The target is 6-carboxy-5,6,7,8-tetrahydropterin synthase from Cyanophyceae.

Target sequence: MSKWKLVTEFTFDSAHYIRDYDGPCGRMHGHTYTVRLEATSSTLHASEHCPHPVMVADFKSLRWAKKDVTKGGLDHGILNDILPDNYETTAEMIAQYIYDETKKRIPEGVQLKVAVSETPNSWVEYEE

Starting binder sequence: ERVRLRVEVEDEDGEREVIEGEAELQPLPSSDDPSVFIFLDNDIFIFYREGDKLYFKFYRADDRGRPRQVPARILSLERV

The predicted pose of the binder on its target:
């Protein structure tokens, strides 16, 4: 069966610390985070910006996290302030958070994978 | 790079205070909207651009130790 895979990548700048971590990561510090999203579907969908079913998911829905924190994104903020209490600010839990929030914004049935990087050489991927 | 800064902040009671000190800049590599972080004790400053304008945010720990955005105004900022 044929399917489409949409891939998009963006960055955001945010500070964080890892609670109770013994080492530098336990002190507040900043990163440029890179986020890569892969959305896969065998069907195409409309969005709030286009009534025709011609996309896997709207790029605006996938890239919400790139926005400034005052506009509902993650950029220019402190992750420990932004993320709900049930998330720690490790790359793994940031990826899970982005996954959970992105799923709310895209059509049901779209398969999503989220990858997050704090440094050029390391990535964490999350999918369900 | 180090800077000396003076910042007026407003606490939860509406009282104003001036913070001053020297701190190291942490510039972050960003291809589109570079940010600069300053960490001074438990206070966090974030400088960033949107278009031609420079903005900043200030965070301070609340009663539970969580960093929360607080109203603030830069009075001076100079390289040391």
């Amino acid at each position: 069966m044929s399917k489409w895979k949409l891939v998009t990548e963006f960055t955001f700048d945010s500070a964080h610390y890892i609670r109770d971590y013994d080492g530098p990561c336990g002190r507040m510090h900043g990163h440029t985070y890179t986020v890569r999203l892969e959305a896969t579907s065998s069907t195409l969908h409309a969005s709030e910006h286009c009534p025709h079913p011609v996309m896997v998911a709207d790029f605006k829905s996938l890239r919400w996290a790139k926005k400034d924190v005052t506009k509902g994104g993650l950029d220019h903020g402190i992750l420990n302030d932004i993320l709900p209490d049930n998330y720690e600010t490790t790359a793994e839990m940031i990826a899970q958070y982005i996954y959970d929030e992105t799923k709310k914004r895209i059509p049901e049935g779209v398969q999503l994978k989220v990858a997050v990087s704090e440094t050029p050489n390391s990535w964490v991927e999350y999918e369900e | 790079e180090r800077v000396r800064l003076r910042v007026e902040v407003e606490d939860e009671d509406g009282e104003r205070e001036v913070i001053e000190g020297e701190a190291e800049l942490q510039p972050l590599p960003s291809s589109d909207d570079p940010s600069v972080f300053i960490f001074l004790d438990n206070d966090i400053f974030i400088f960033y651009r949107e278009g031609d304008k420079l903005y900043f945010k200030f965070y301070r720990a609340d009663d539970r130790g969580r960093p929360r955005q607080v109203p603030a105004r830069i009075l001076s900022l100079e390289r040391v």

Every structure and binding effect described here is a computed prediction, and none is an experimental finding.

With the starting binder as the parent sequence, what do the loop mutations S30V and D32P do?

Prediction: The modelled interface deteriorates. S30 only grazes target T11 and D13, whereas valine rests against target T32. Proline gives up the salt bridge from D32 to target K66, and binder P29 loses its backbone hydrogen bond to T32. These polar losses may outweigh the new packing.

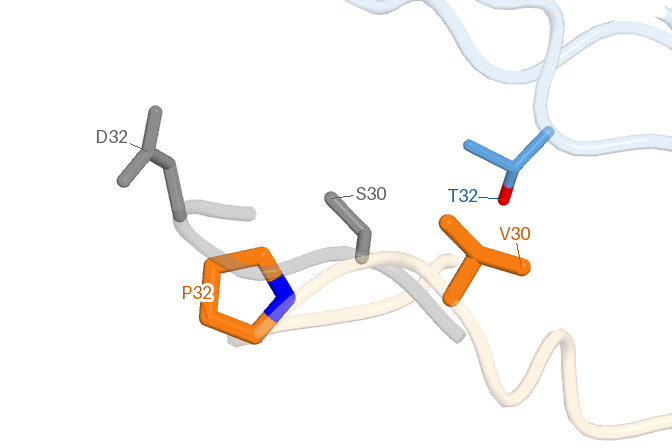
S30V and D32P near target T32, with old side chains gray, new ones orange and target residues blue. Throughout, dashed lines are the polar contacts of just the one model drawn; the text follows the consensus of the predictions, so the two can differ.

What happens with S35Q in the binder's loop and E50A in strand 4?

Prediction: This design is a far poorer predicted binder. In the parent sequence, S35 hydrogen-bonds to target D13 and E50 pairs with target K71. The variant cannot be placed reliably, but glutamine may be too long for the serine's niche, and alanine has no charge to offer.

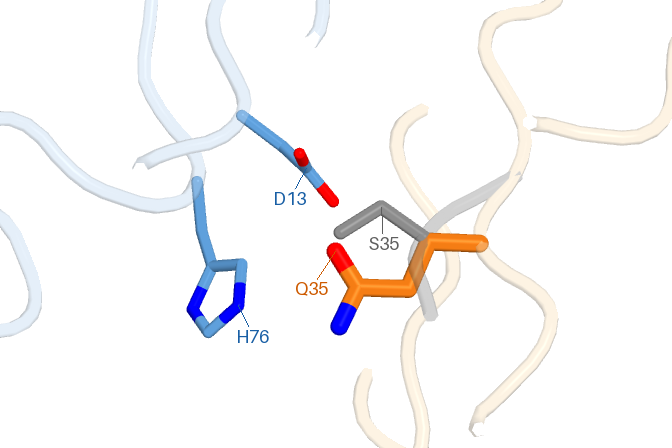
S35Q overlaid on the parent's pose, with target D13 and H76.

How does E50D fare alongside K57G in strand 5?

Prediction: It is far inferior by the score, and its binding mode is uncertain. Aspartate keeps the charge facing target K71 but shortens its reach. Glycine removes the lysine that pairs with target D68 and lies against H76, and it may also loosen the strand.

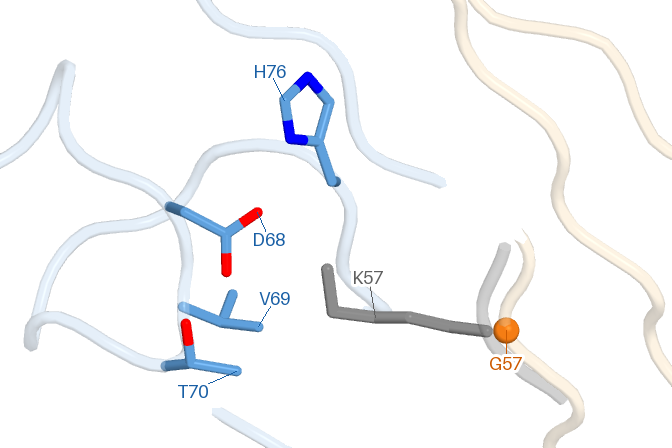
K57G overlaid on the parent's pose, with target D68, V69, T70 and H76.

What about S35H together with P67I in strand 6?

Prediction: The pair is predicted to be very harmful. It replaces the small serine at target D13 and the proline nestled against target M28 and I78. No dependable arrangement emerges, so crowding by either larger side chain is only a possibility.

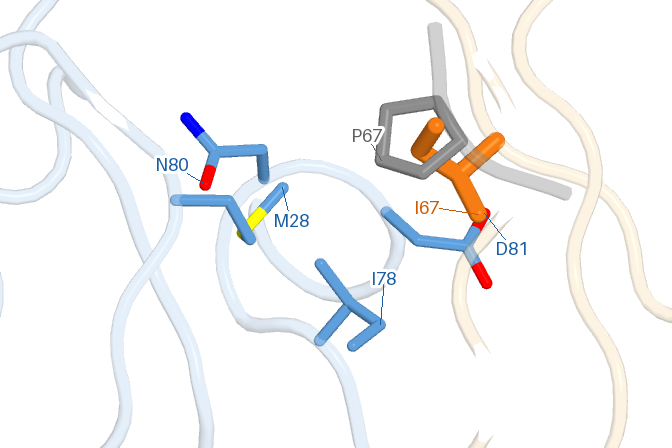
P67I overlaid on the parent's pose, with target M28, I78, N80 and D81.

What follows from S30Y in the loop and Y59L in strand 5?

Prediction: The design is inferior by the score, so the starting binder remains the parent sequence. Its placement is unresolved. Tyrosine may be too bulky beside target T11 and D13, while leucine may not reproduce the contact of Y59 with target I78.

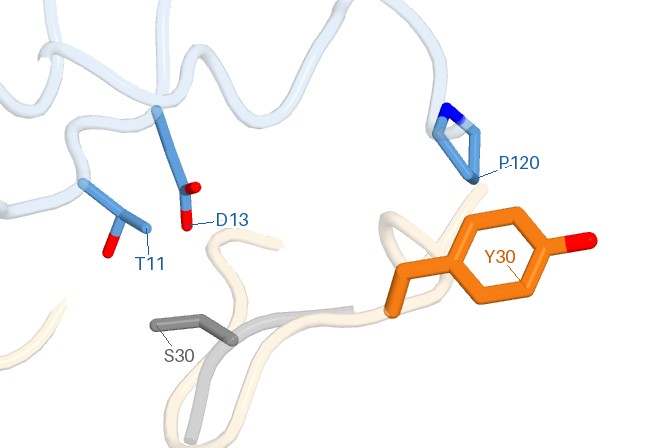
S30Y overlaid on the parent's pose, with target T11, D13 and P120.

How does the binder respond to the loop mutations P29Y and S31D?

Prediction: The modelled interface improves, and both mutations enter the parent sequence. Y29 keeps the backbone hydrogen bond to target T32. Where S31 has no stable partner, D31 hydrogen-bonds to target T11 and forms a salt bridge with target K66. Binder S30 also settles against target T11 and F12, although S35 loses some contact with target D13. The aspartate is a plausible contributor, but it is not tested alone.

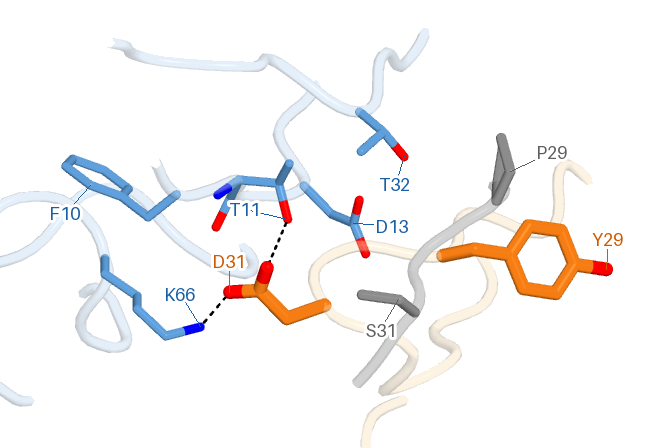
P29Y and S31D with target F10, T11, D13, T32 and K66.

What is the effect of R64H and V70L, in loops on either side of strand 6?

Prediction: The result is a better predicted binder, and both are carried forward. H64 makes a backbone hydrogen bond to target Y17, where arginine has no lasting contact, and binder D32 regains its salt bridge with target K66. Neither valine nor leucine at binder position 70 engages the target, so the contacts suggest no role for that mutation.

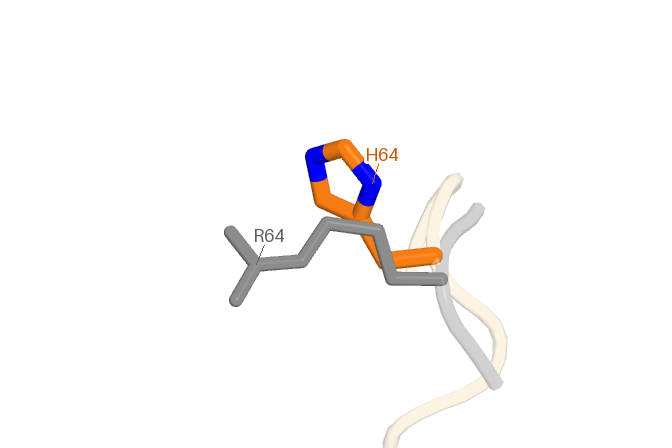
R64H, with no target residue near enough to be drawn.

Where do the loop mutations L28E and D33N lead?

Prediction: The modelled interface deteriorates sharply. L28 lies against target D13, G30 and H31, and glutamate keeps only the latter two, perhaps because D13 repels it. N33 lacks the backbone hydrogen bond that D33 makes to target H76. Binder Q26 and D31 also lose hydrogen bonds to target G30 and T11, respectively.

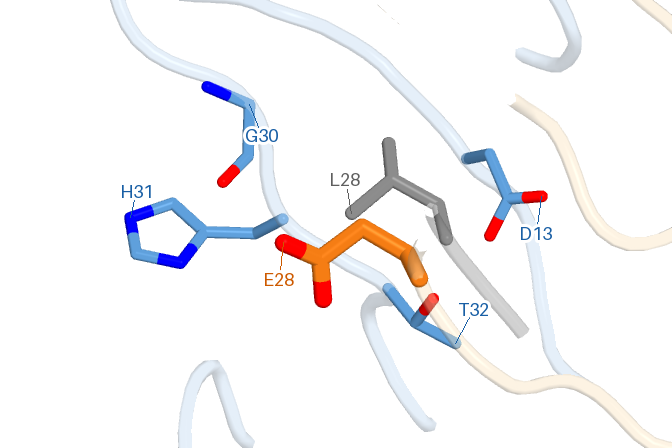
L28E with target D13, G30, H31 and T32.

What if D33L in the loop is combined with E50R in strand 4?

Prediction: Together they are predicted to be harmful. Leucine drops the backbone hydrogen bond to target H76, and arginine puts a positive charge beside target K71, likely turning attraction into repulsion. A salt bridge gained between binder D31 and target K66 apparently does not compensate.

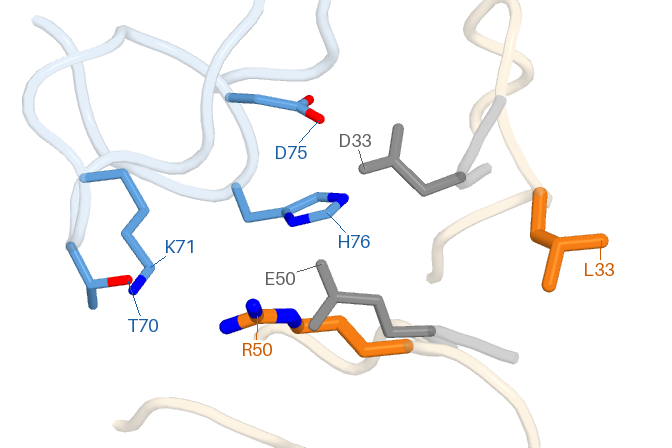
D33L and E50R with target T70, K71, D75 and H76.

How do Q26R and Y29W, both in the binder's loop, compare with the parent sequence?

Prediction: They make a much poorer predicted binder. Q26 hydrogen-bonds to the backbone of target G30, and Y29 has a backbone hydrogen bond to target T32, but neither replacement holds on to the target. Binder D32 also loses its salt bridge with target K66, suggesting a wider disturbance of the loop.

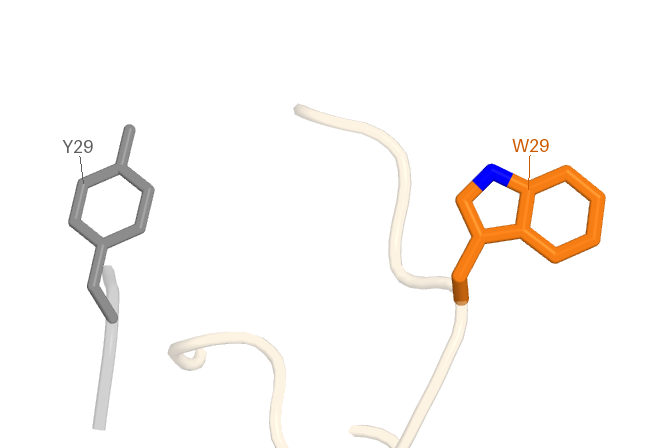
Y29W with the parent overlaid on the new pose and no target residue within drawing range.

What comes of L28H in the loop with G65W in strand 6?

Prediction: By the score, this design is markedly inferior. Histidine keeps the leucine's neighbours, target D13, G30 and H31, but binder Q26 lets go of G30. Tryptophan loses the backbone hydrogen bond from G65 to target Y17, possibly because that bond needs a backbone shape that glycine adopts easily.

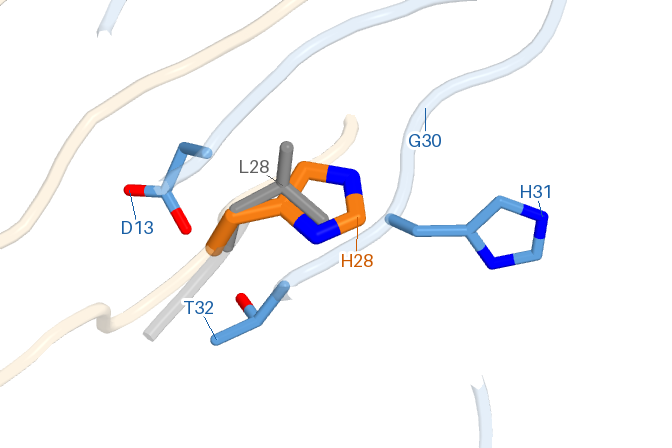
L28H with target D13, G30, H31 and T32.

What do E50I and K57Y do on binder strands 4 and 5?

Prediction: They are predicted to be strongly harmful. Neither new side chain is charged, so neither can form the parent's salt bridges with target K71 and D68. That may explain the result, though the complex is too uncertain to assign new contacts.

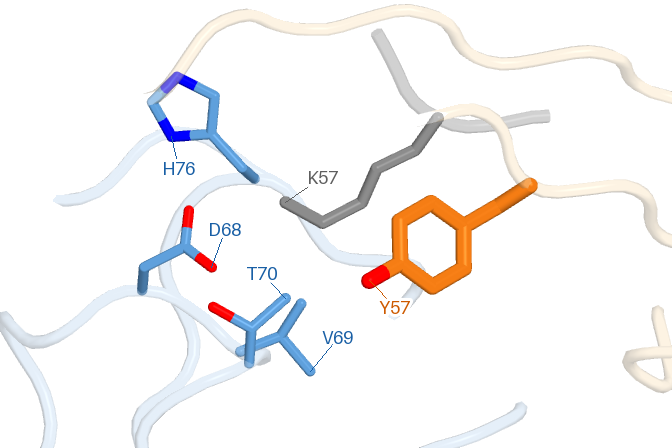
K57Y with target D68, V69, T70 and H76.

What about I44V and Y48W, both in strand 4?

Prediction: This design is superior by the score and becomes the parent sequence. Valine keeps contact with target I78 but no longer reaches M28. Tryptophan stays against target H76 without the tyrosine's hydrogen bond to target D68, and binder E50 loses its salt bridge with target K71. The larger ring may cover H76 better, but the contacts alone do not explain the gain.

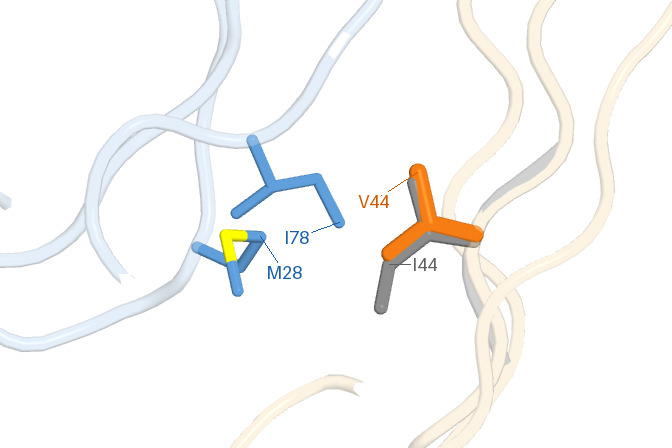
I44V with target M28 and I78.

How does L28V in the loop fare with F37N in strand 3?

Prediction: The outcome is a far poorer predicted binder, with no trustworthy placement. In the parent sequence, L28 covers target D13, G30 and H31, while F37 lies across target D13, S14 and A15. A shorter valine and a small, polar asparagine probably leave much of that surface uncovered.

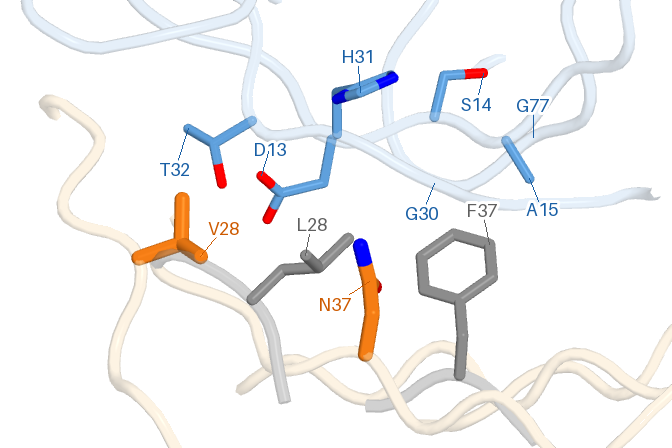
L28V and F37N with target D13, S14, A15, G30 and H31.

What happens when the loop takes L28P and D32E?

Prediction: The modelled interface deteriorates severely, leaving the binder's position in doubt. Proline restricts the backbone and lacks the leucine's reach toward target D13, G30 and H31. Glutamate preserves the charge that pairs with target K66, but at a different length. Either could be responsible.

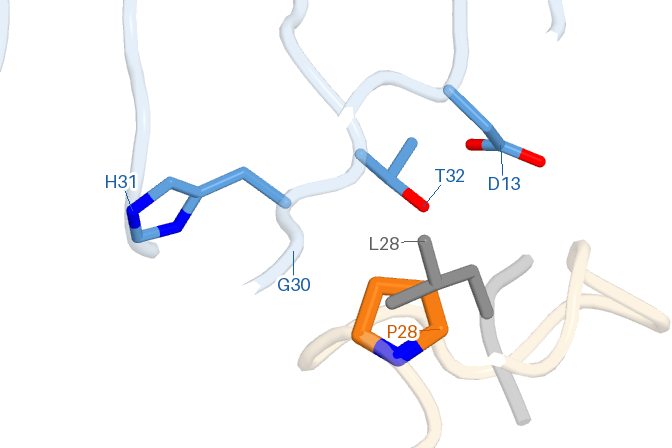
L28P with target D13, G30, H31 and T32.

What follows from S30A in the loop and K57R in strand 5?

Prediction: The pair is predicted to be helpful, and both are kept. Alanine trades the serine's side-chain hydrogen bond to target D13 for packing there, retaining the backbone bond and the contacts with target T11 and F12. Arginine, like lysine, pairs with target D68 and hydrogen-bonds to the backbone of target H76. Binder Y59 gains contact with target G77, so the benefit may reflect a snugger fit.

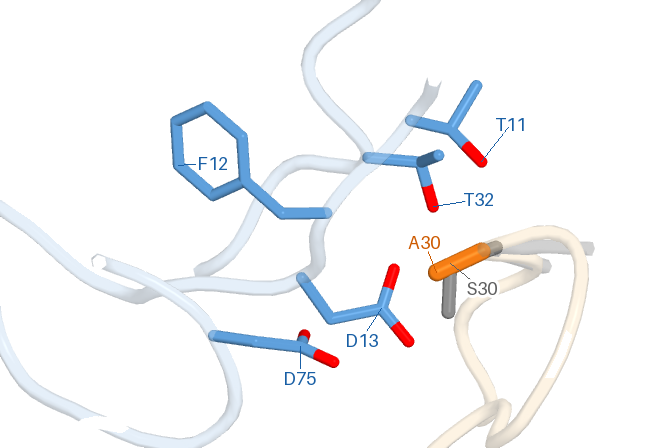
S30A with target T11, F12, D13, T32 and D75.

This last design is the best overall and a far better predicted binder than the start, with a confidently modelled interface. It carries P29Y, S30A, S31D, I44V, Y48W, K57R, R64H and V70L.

Final binder sequence: ERVRLRVEVEDEDGEREVIEGEAELQPLYADDDPSVFIFLDNDVFIFWREGDKLYFRFYRADDHGRPRQLPARILSLERV

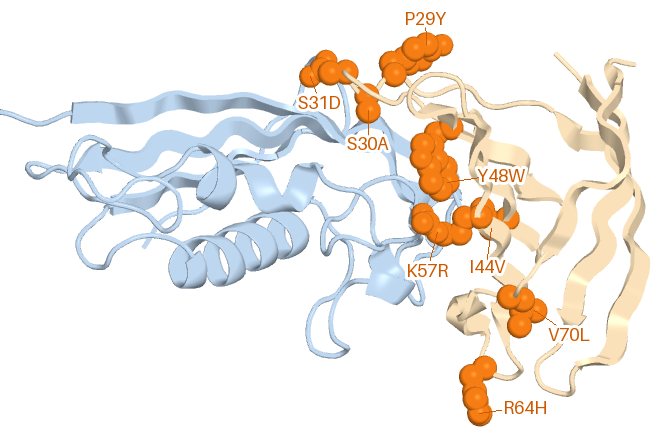
The final complex, with the target pale blue, the binder pale orange and mutated side chains as orange spheres.

What, then, does this target want from a binder? Along target T11 to D13 and G30 to T32, the predictions favor a loop held by backbone hydrogen bonds, with leucine at binder position 28, small side chains at 30 and 35, and aspartates at 31 and 32 facing target T11 and K66. On the binder's strands, they favor nonpolar and aromatic packing: F37 and F39 around target A15, and V44, I46, W48, Y59 and P67 over target H76 to I78. Positive side chains at binder positions 57 and 66 complement target D68 and D85.

The predictions disfavor designs that replace binder L28, D32 or D33, enlarge position 30 or 35, or remove the ring at 37 or the charge at 57. Every design replacing binder E50 also fares worse, although its salt bridge appears dispensable. Because all the mutations come in pairs, each preference at a single position remains an inference.